# Editing a minibinder against a two-component response regulator

The target is a two-component system response regulator from Hyphomicrobiales.

Target sequence: MKPLVLICSRNPDLFLLFSHILVAEGFRARLVDESSLIESVKGPSVLCILLDTENNASEALHLCGLVKENRASAHVPLVALTPAGDQDGYLDLLKAGVDECLVRPISPARILGYLKALVAERRHGGGLDIERKENFQVWDLDVEAAKRLIRYRGQEMQLGPIEFKLLCRLLDAPGRVFSRAELIEAGWPPNYYVQPRTVDVHMGRLRRLLEQMTGRSIIRTIRSTGYAVEFS

Starting minibinder sequence: MKIIKMKATFKEFYKLFLGLMKEPGDEVKIIVNVSSESDYRKFDDFAESFDGKVKKTKDSDKTTTYTIKHNGKLWIIIVKLD

Folding the sequences together gives this model.
Amino acid sequence: MKPLVLICSRNPDLFLLFSHILVAEGFRARLVDESSLIESVKGPSVLCILLDTENNASEALHLCGLVKENRASAHVPLVALTPAGDQDGYLDLLKAGVDECLVRPISPARILGYLKALVAERRHGGGLDIERKENFQVWDLDVEAAKRLIRYRGQEMQLGPIEFKLLCRLLDAPGRVFSRAELIEAGWPPNYYVQPRTVDVHMGRLRRLLEQMTGRSIIRTIRSTGYAVEFS
Amino acid sequence: MKIIKMKATFKEFYKLFLGLMKEPGDEVKIIVNVSSESDYRKFDDFAESFDGKVKKTKDSDKTTTYTIKHNGKLWIIIVKLD
């Protein structure tokens, strides 16, 4: 079944453009709004949500909250399309849980590259060695790679795609300090530009999730060098 | 069945469509008069984005009917070029 992309946009020209491009490249597209989003995201073959944030930043943050607070949809990648020059809005969306922000004008090649990478990750168990459908344990964390699920002493949590990839990279070598460049390589497709602050926002989200789950500060920031996971 | 008649651009139609998606009901009929060929043609592009759940009937040179199954509703959109 063709991968389904849910498109939430008040801009008719943007909807028509992306829908046309997606269909031409072997995806399905579906128009959604707040009333249909949560039910639609439960449907089969949903690959991700494209959320147009133009001229309605507070509605976009609200929709992000609805998606990320519901356990049935929190794992679905959420991509925000943001206007140029709105750096605070861009970062607010990332902090609210958006998995990726794309700044308009958006080249069709960039969005297709992202979507094709998501499809490839599903076929290869996530595109990283750790997402090879293998379950593993590091310290008291049990990891079920196929579902991006982590467990700690009876508690469990499903991570978004970026946070999962970053965590798995850190878990490859506990105590090792990974640079931002190494983390970008782990979390995003090759040849994909990532703003330096985007890594820091995702790492902050991961740190908070792990602190809430474990009650411990297990991600350490090493100033001007990078990040490490430490269990002692 | 809800029936709406409007004289509108494609952009105005699209805004109404989004609003109607939020409303209860299984069937919606929208009769849209557009005043430009450009807006008239955008309905073809719009209908094709519904993944094969569309029936198109060209009623005349200036009237096209689209039947769309979307969001749990049956949509009948009659587009007339003035």

Every structure and binding outcome described here is a computed prediction, and none has been measured.

## Binder helix 2 and strand 4

The first candidate combines S49M, in the binder's helix 2, with H70F, in strand 4. Against the target, this form is predicted to perform far worse than the starting design, which serves as the baseline. Before the edits, binder Ser49 rests against target Phe15, while binder His70 lies against target Arg30 and Leu31 and hydrogen-bonds to the Leu31 backbone. Afterward, the binder cannot be placed reliably on the target. Methionine may crowd a site suited to serine, and phenylalanine cannot make histidine's hydrogen bond, but this candidate cannot separate the two effects. Neither edit is kept.

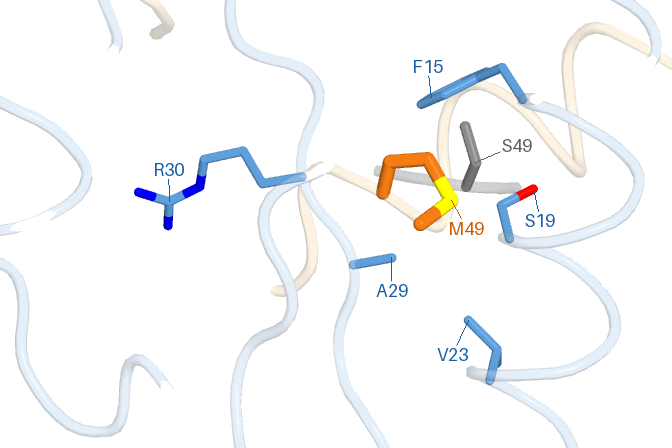
S49M is shown near target Phe15, Ser19 and Val23, with the old side chain in gray, the new one in orange and target residues in blue. Dashes in these pictures mark polar contacts in a single prediction; the discussion ignores those that don't recur across predictions.

The next candidate pairs H70F with K22R in helix 1. Under these edits, the interface is expected to become neither stronger nor weaker, so the baseline stands. Binder Lys22 touches target Asp33 and Ser35 and sits near another positive charge, target Arg10. Arginine in its place retains only the Ser35 contact. Binder Phe70 still lies against target Arg30 and Leu31, without the hydrogen bond. Unless K22R masks a cost, that bond seems dispensable, which makes S49M the likelier source of the previous loss.

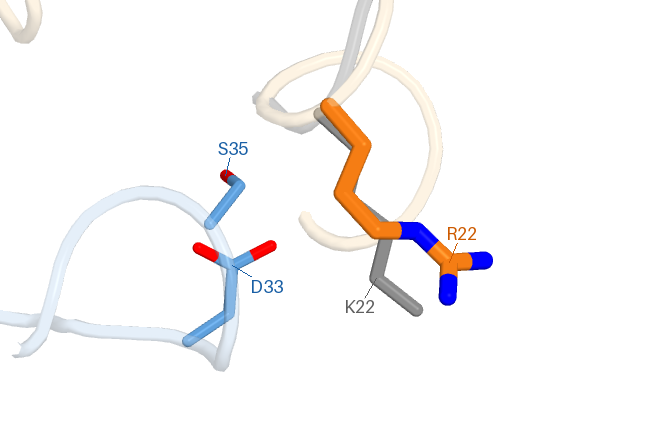
K22R is shown with target Asp33 and Ser35.

For H70V alone, the predicted outcome is a loss of affinity. Valine is short and branched, and it keeps none of histidine's contacts with target Arg30 and Leu31. Since phenylalanine also lacks the hydrogen bond but appears tolerated, the likely need at binder position 70 is a side chain large enough to reach the target. His70 stays.

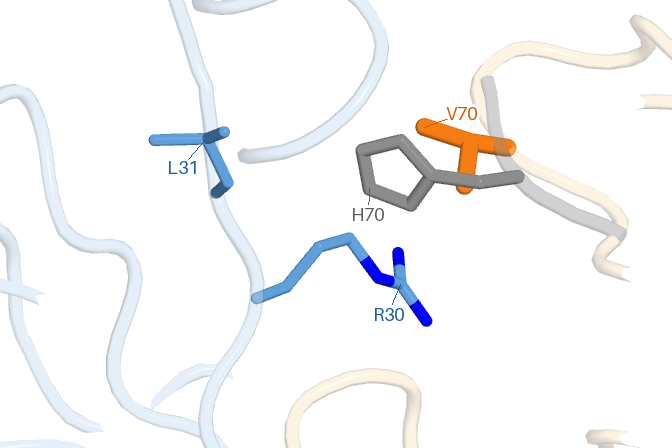
H70V is shown with target Arg30 and Leu31.

## Binder helix 1 near target Arg10, and strand 1

K15Y and G19E come together in helix 1. Against the target, this form is predicted to perform better than the baseline. Neither original residue engages the target consistently, whereas binder Tyr15 grazes target Arg10 and Pro12, and binder Glu19 just reaches Arg10. Over in helix 2, binder Lys42 also gains a contact with target Leu16.

The contacts of the edited residues are light, so charge may matter more than packing. Removing a lysine and adding a glutamate makes the helix less positive beside a target arginine. Neither edit can be credited alone, and both enter the baseline.

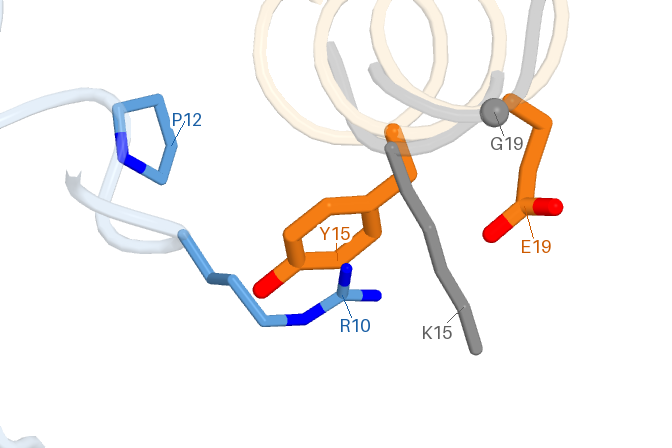
K15Y and G19E are shown with target Arg10 and Pro12.

Under I4V, in strand 1, the modelled interface stays about as strong as before. Neither isoleucine nor valine makes lasting contact with the target from this position, so trimming the side chain by a carbon probably leaves the binding surface undisturbed. The baseline keeps Ile4.

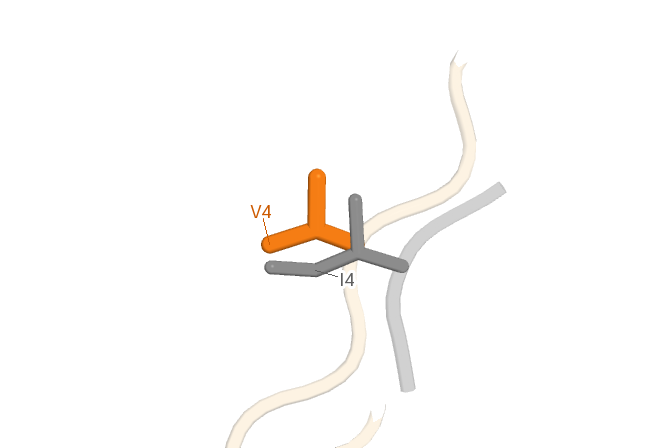
I4V is shown, with no target residue close enough to be drawn.

For Y15N, back in helix 1, the prediction is essentially no change in affinity. Asparagine still brushes target Arg10 but gives up tyrosine's faint contact with target Pro12. The aromatic ring therefore seems to add little, and the earlier gain may owe more to binder Glu19 or to the removal of Lys15. Tyr15 remains in the baseline.

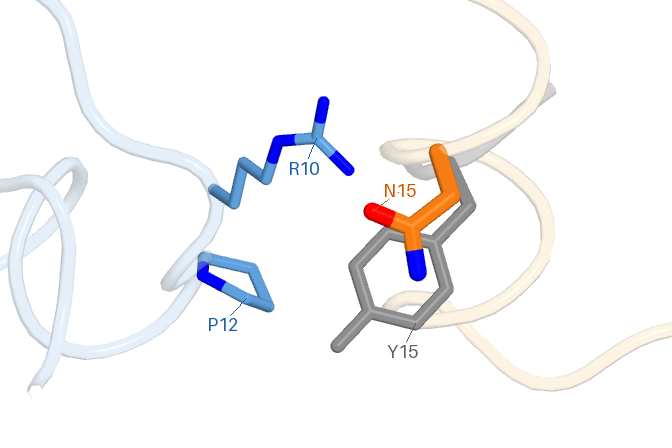
Y15N is shown with target Arg10 and Pro12.

## The binder helices along target Leu31 to Asp33 and Phe15

Against the target, the M21K form is predicted to perform far worse than the baseline. Binder Met21, in helix 1, lies along target Val32 and Asp33, and with lysine there no dependable bound arrangement emerges. A positive charge near an aspartate can look attractive, but a charged group pays heavily for shedding water when it enters a packed site. Methionine's flexible, nonpolar chain probably suits this surface better, and it is retained.

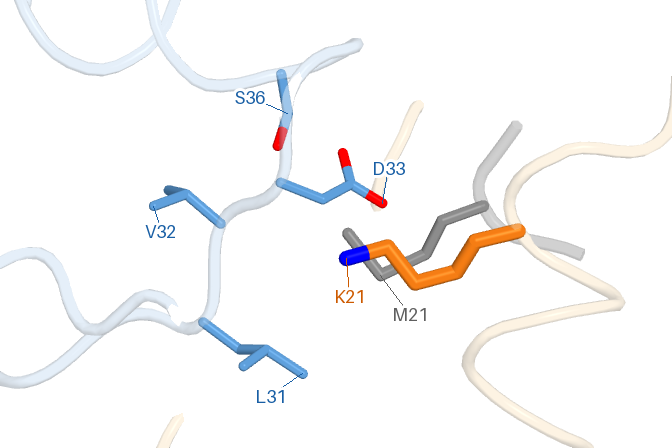
M21K is shown with target Leu31, Val32, Asp33 and Ser36.

Under the neighboring edits M21Y and K22H, the interface is expected to become much weaker. In the baseline, binder Met21 meets target Val32 and Asp33, while binder Lys22 sits near the similarly charged target Arg10. Histidine could ease that repulsion, yet the edited binder finds no convincing position on the target. A rigid tyrosine ring may not fit where methionine can bend, though H22's separate effect is unknown. Both edits are dropped.

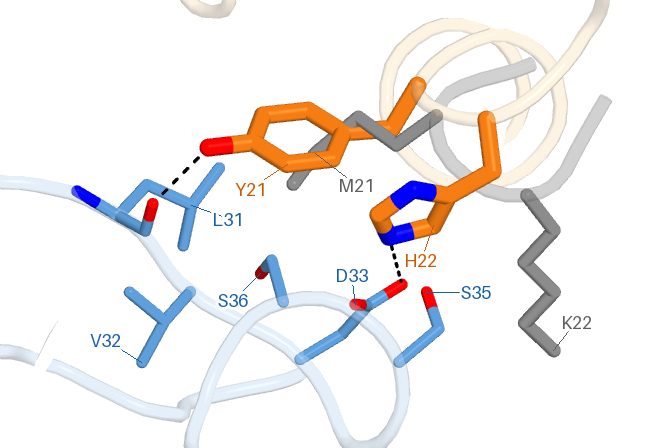
M21Y and K22H are shown with target Leu31, Val32, Asp33, Ser35 and Ser36.

For L18N in helix 1 together with S49W in helix 2, the predicted outcome is a large loss of affinity. Binder Leu18 normally nestles against target Arg10 and Leu31, and binder Ser49 against target Phe15. The edited complex is too uncertain for its contacts to be read. Either edit could be responsible, since asparagine puts a polar amide into a hydrophobic contact and tryptophan demands much more room than serine. The result fits the earlier suspicion that position 49 has little space, without proving it. The baseline is unchanged.

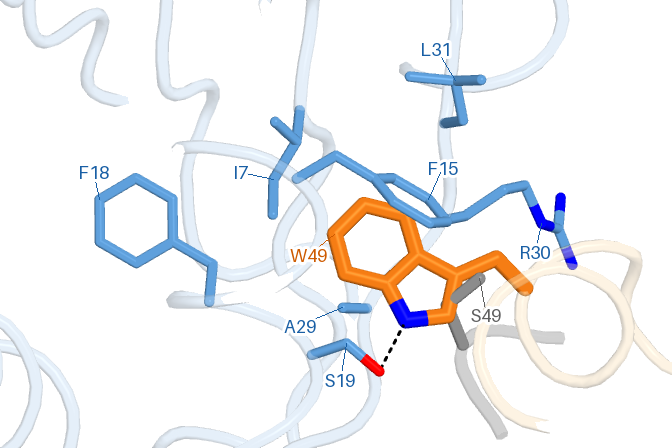
S49W is shown among target residues including Phe15, Phe18, Ser19 and Leu31.

## The binder loops near target Val23, Arg28 and Ser36

Against the target, the form carrying the loop edit D51Q is predicted to perform better than the baseline. Binder Asp51 forms salt bridges with target Arg28 and Arg30. Glutamine gives these up and settles against target Val23 instead. Salt bridges at a protein surface often contribute little, because water already satisfies both charges well, and the longer, neutral side chain may simply find a more comfortable position. D51Q is carried forward.

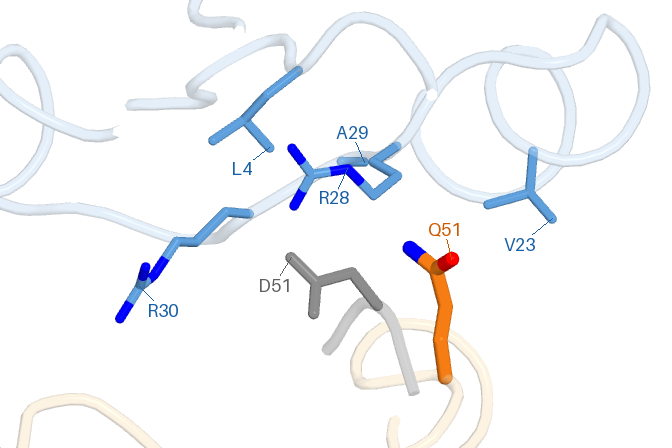
D51Q is shown with nearby target residues including Val23, Arg28 and Arg30.

Under Q51E and N71G, both in loops, the computed interface becomes much weaker. Binder Glu51 leaves target Val23 and forms a salt bridge with target Arg28, while binder Gly71 loses asparagine's glancing contact with target Ser36. Other contacts shift too. Binder Met21 gains a backbone hydrogen bond to target Ser35 but loses Val32, and binder Phe46 parts from target Leu16.

Both acidic residues at position 51 thus pair with target Arg28, and both appear in designs that fare worse than their glutamine counterpart. Glycine may also loosen its loop, however, so the loss cannot be assigned to Q51E alone. Neither edit is kept.

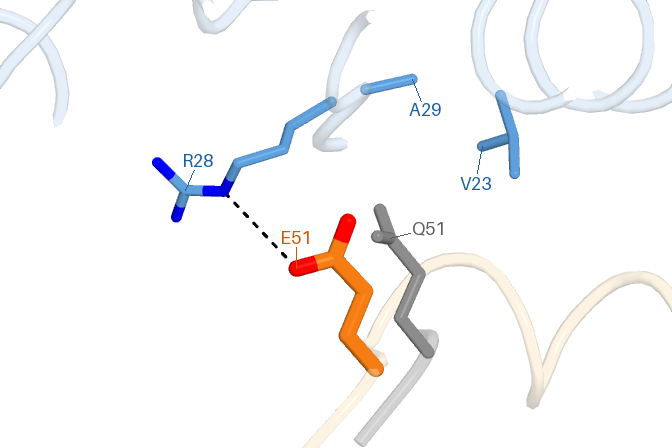
Q51E is shown with target Val23, Arg28 and Ala29.

## The binder helices across target Pro12, Leu16 and Asp33

For F10E in helix 1 with F46W in helix 2, the prediction is a steep drop in affinity. Binder Phe10 covers target Pro12 and Leu16, and binder Phe46 covers target Phe15 and Leu16, so the rings share a hydrophobic patch. With both edited, the binder has no trustworthy placement. Glutamate brings charge to a nonpolar surface, and tryptophan may be too large for its site. Either or both could explain the result, and the phenylalanines stay.

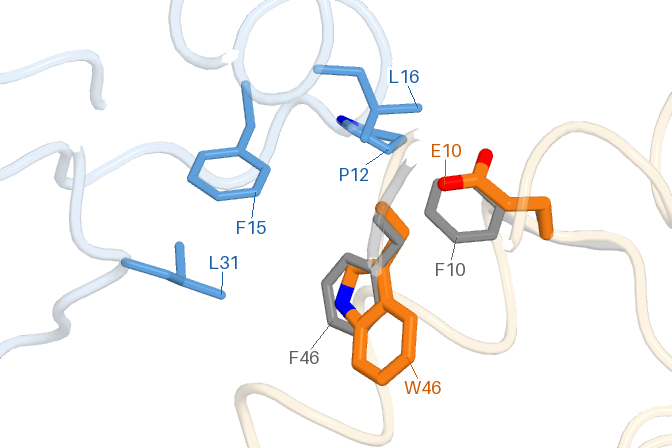
F10E and F46W are laid onto the baseline's pose, beside target Pro12, Phe15, Leu16 and Leu31.

Against the target, the Y14R form is expected to perform far worse than the baseline. From helix 1, binder Tyr14 hydrogen-bonds to the backbone of target Ser9 and fits among target Arg10, Asn11, Pro12, Phe15 and Leu31. With arginine, no well-defined complex is predicted. Arginine can donate hydrogen bonds, but it probably cannot reproduce the ring's packing, and it would bring positive charge near target Arg10. Because this edit comes alone, it points directly to the importance of Tyr14, which is retained.

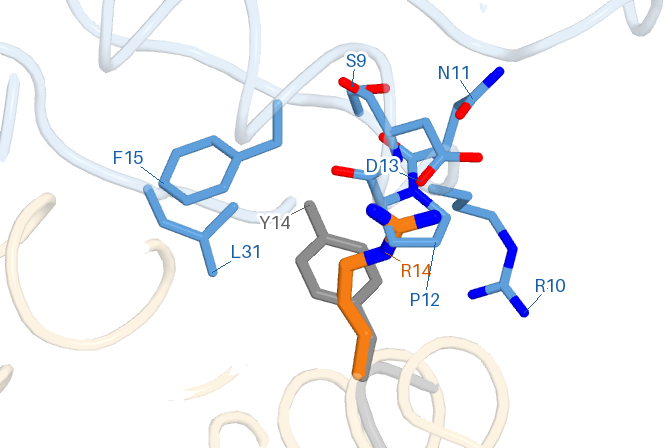
Y14R is laid onto the baseline's pose, among target residues including Ser9, Arg10, Pro12, Phe15 and Leu31.

Under D45L in helix 2 and K53N in a loop, the interface is predicted to become stronger. Binder position 45 touches target Leu16 both before and after, but leucine offers it a nonpolar partner in place of a charged one. Binder position 53 has no persistent target contact as either lysine or asparagine. Better hydrophobic matching is the natural inference, although an indirect effect of K53N cannot be excluded. Both edits join the baseline.

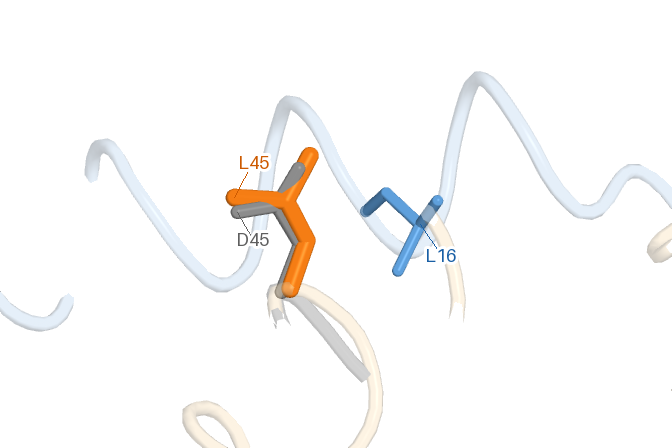
D45L is shown with target Leu16.

For M21E in helix 1, the predicted outcome is a large loss of affinity. In this baseline, binder Met21 lies across target Leu31, Val32 and Asp33. Glutamate loses that packing and sets its negative charge near that of Asp33. Repulsion probably contributes, but lysine also fares badly here, so the broader inference is that this site favors nonpolar packing over a charge of either sign. Met21 stays.

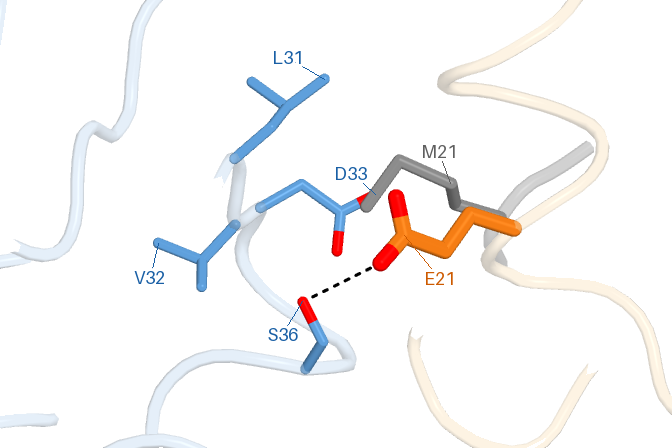
M21E is shown with target Leu31, Val32, Asp33 and Ser36.

## The whole interface

The best design overall carries K15Y, G19E, D45L, D51Q and K53N. It is predicted to bind far better than the starting design, and its interface is modelled with confidence.

Final minibinder sequence: MKIIKMKATFKEFYYLFLELMKEPGDEVKIIVNVSSESDYRKFDLFAESFQGNVKKTKDSDKTTTYTIKHNGKLWIIIVKLD

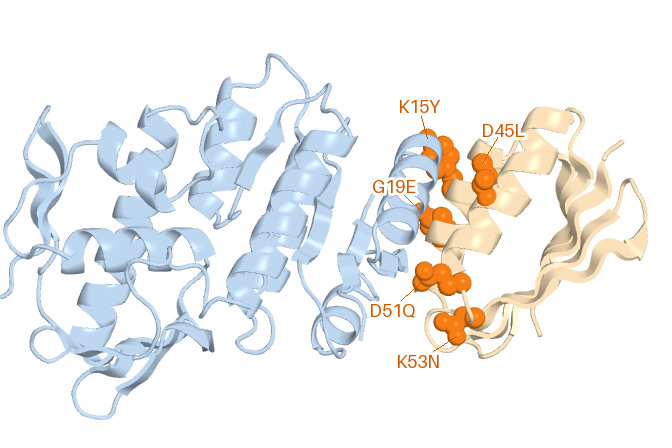
The final complex is shown with the target in pale blue, the binder in pale orange and the side chains that differ from the start as orange spheres.

The predictions favor a binder that covers target Pro12, Phe15, Leu16 and Leu31 with aromatic and other nonpolar side chains. Binder Phe10, Tyr14, Phe17, Leu18 and Met21 supply these from helix 1, and Leu45 and Phe46 from helix 2. The clearest cases are tyrosine at position 14, which combines ring packing with a hydrogen bond to the target backbone, and flexible, uncharged methionine at position 21.

Around that center, the predictions favor neutral glutamine at binder position 51, facing target Val23, and a ring such as histidine at position 70 that can reach target Arg30 and Leu31. A less positive helix 1 near target Arg10 also appears helpful, while binder Lys42 keeps its salt bridge to target Asp13.

They argue against charge at binder position 21, arginine at 14 and a short side chain such as valine at 70. With less certainty, because those edits come in pairs, they also discourage added bulk at 21, 46 and 49, and polar replacements at 10 and 18. On this target, a well-fitted nonpolar contact is generally predicted to be worth more than the chance of another salt bridge.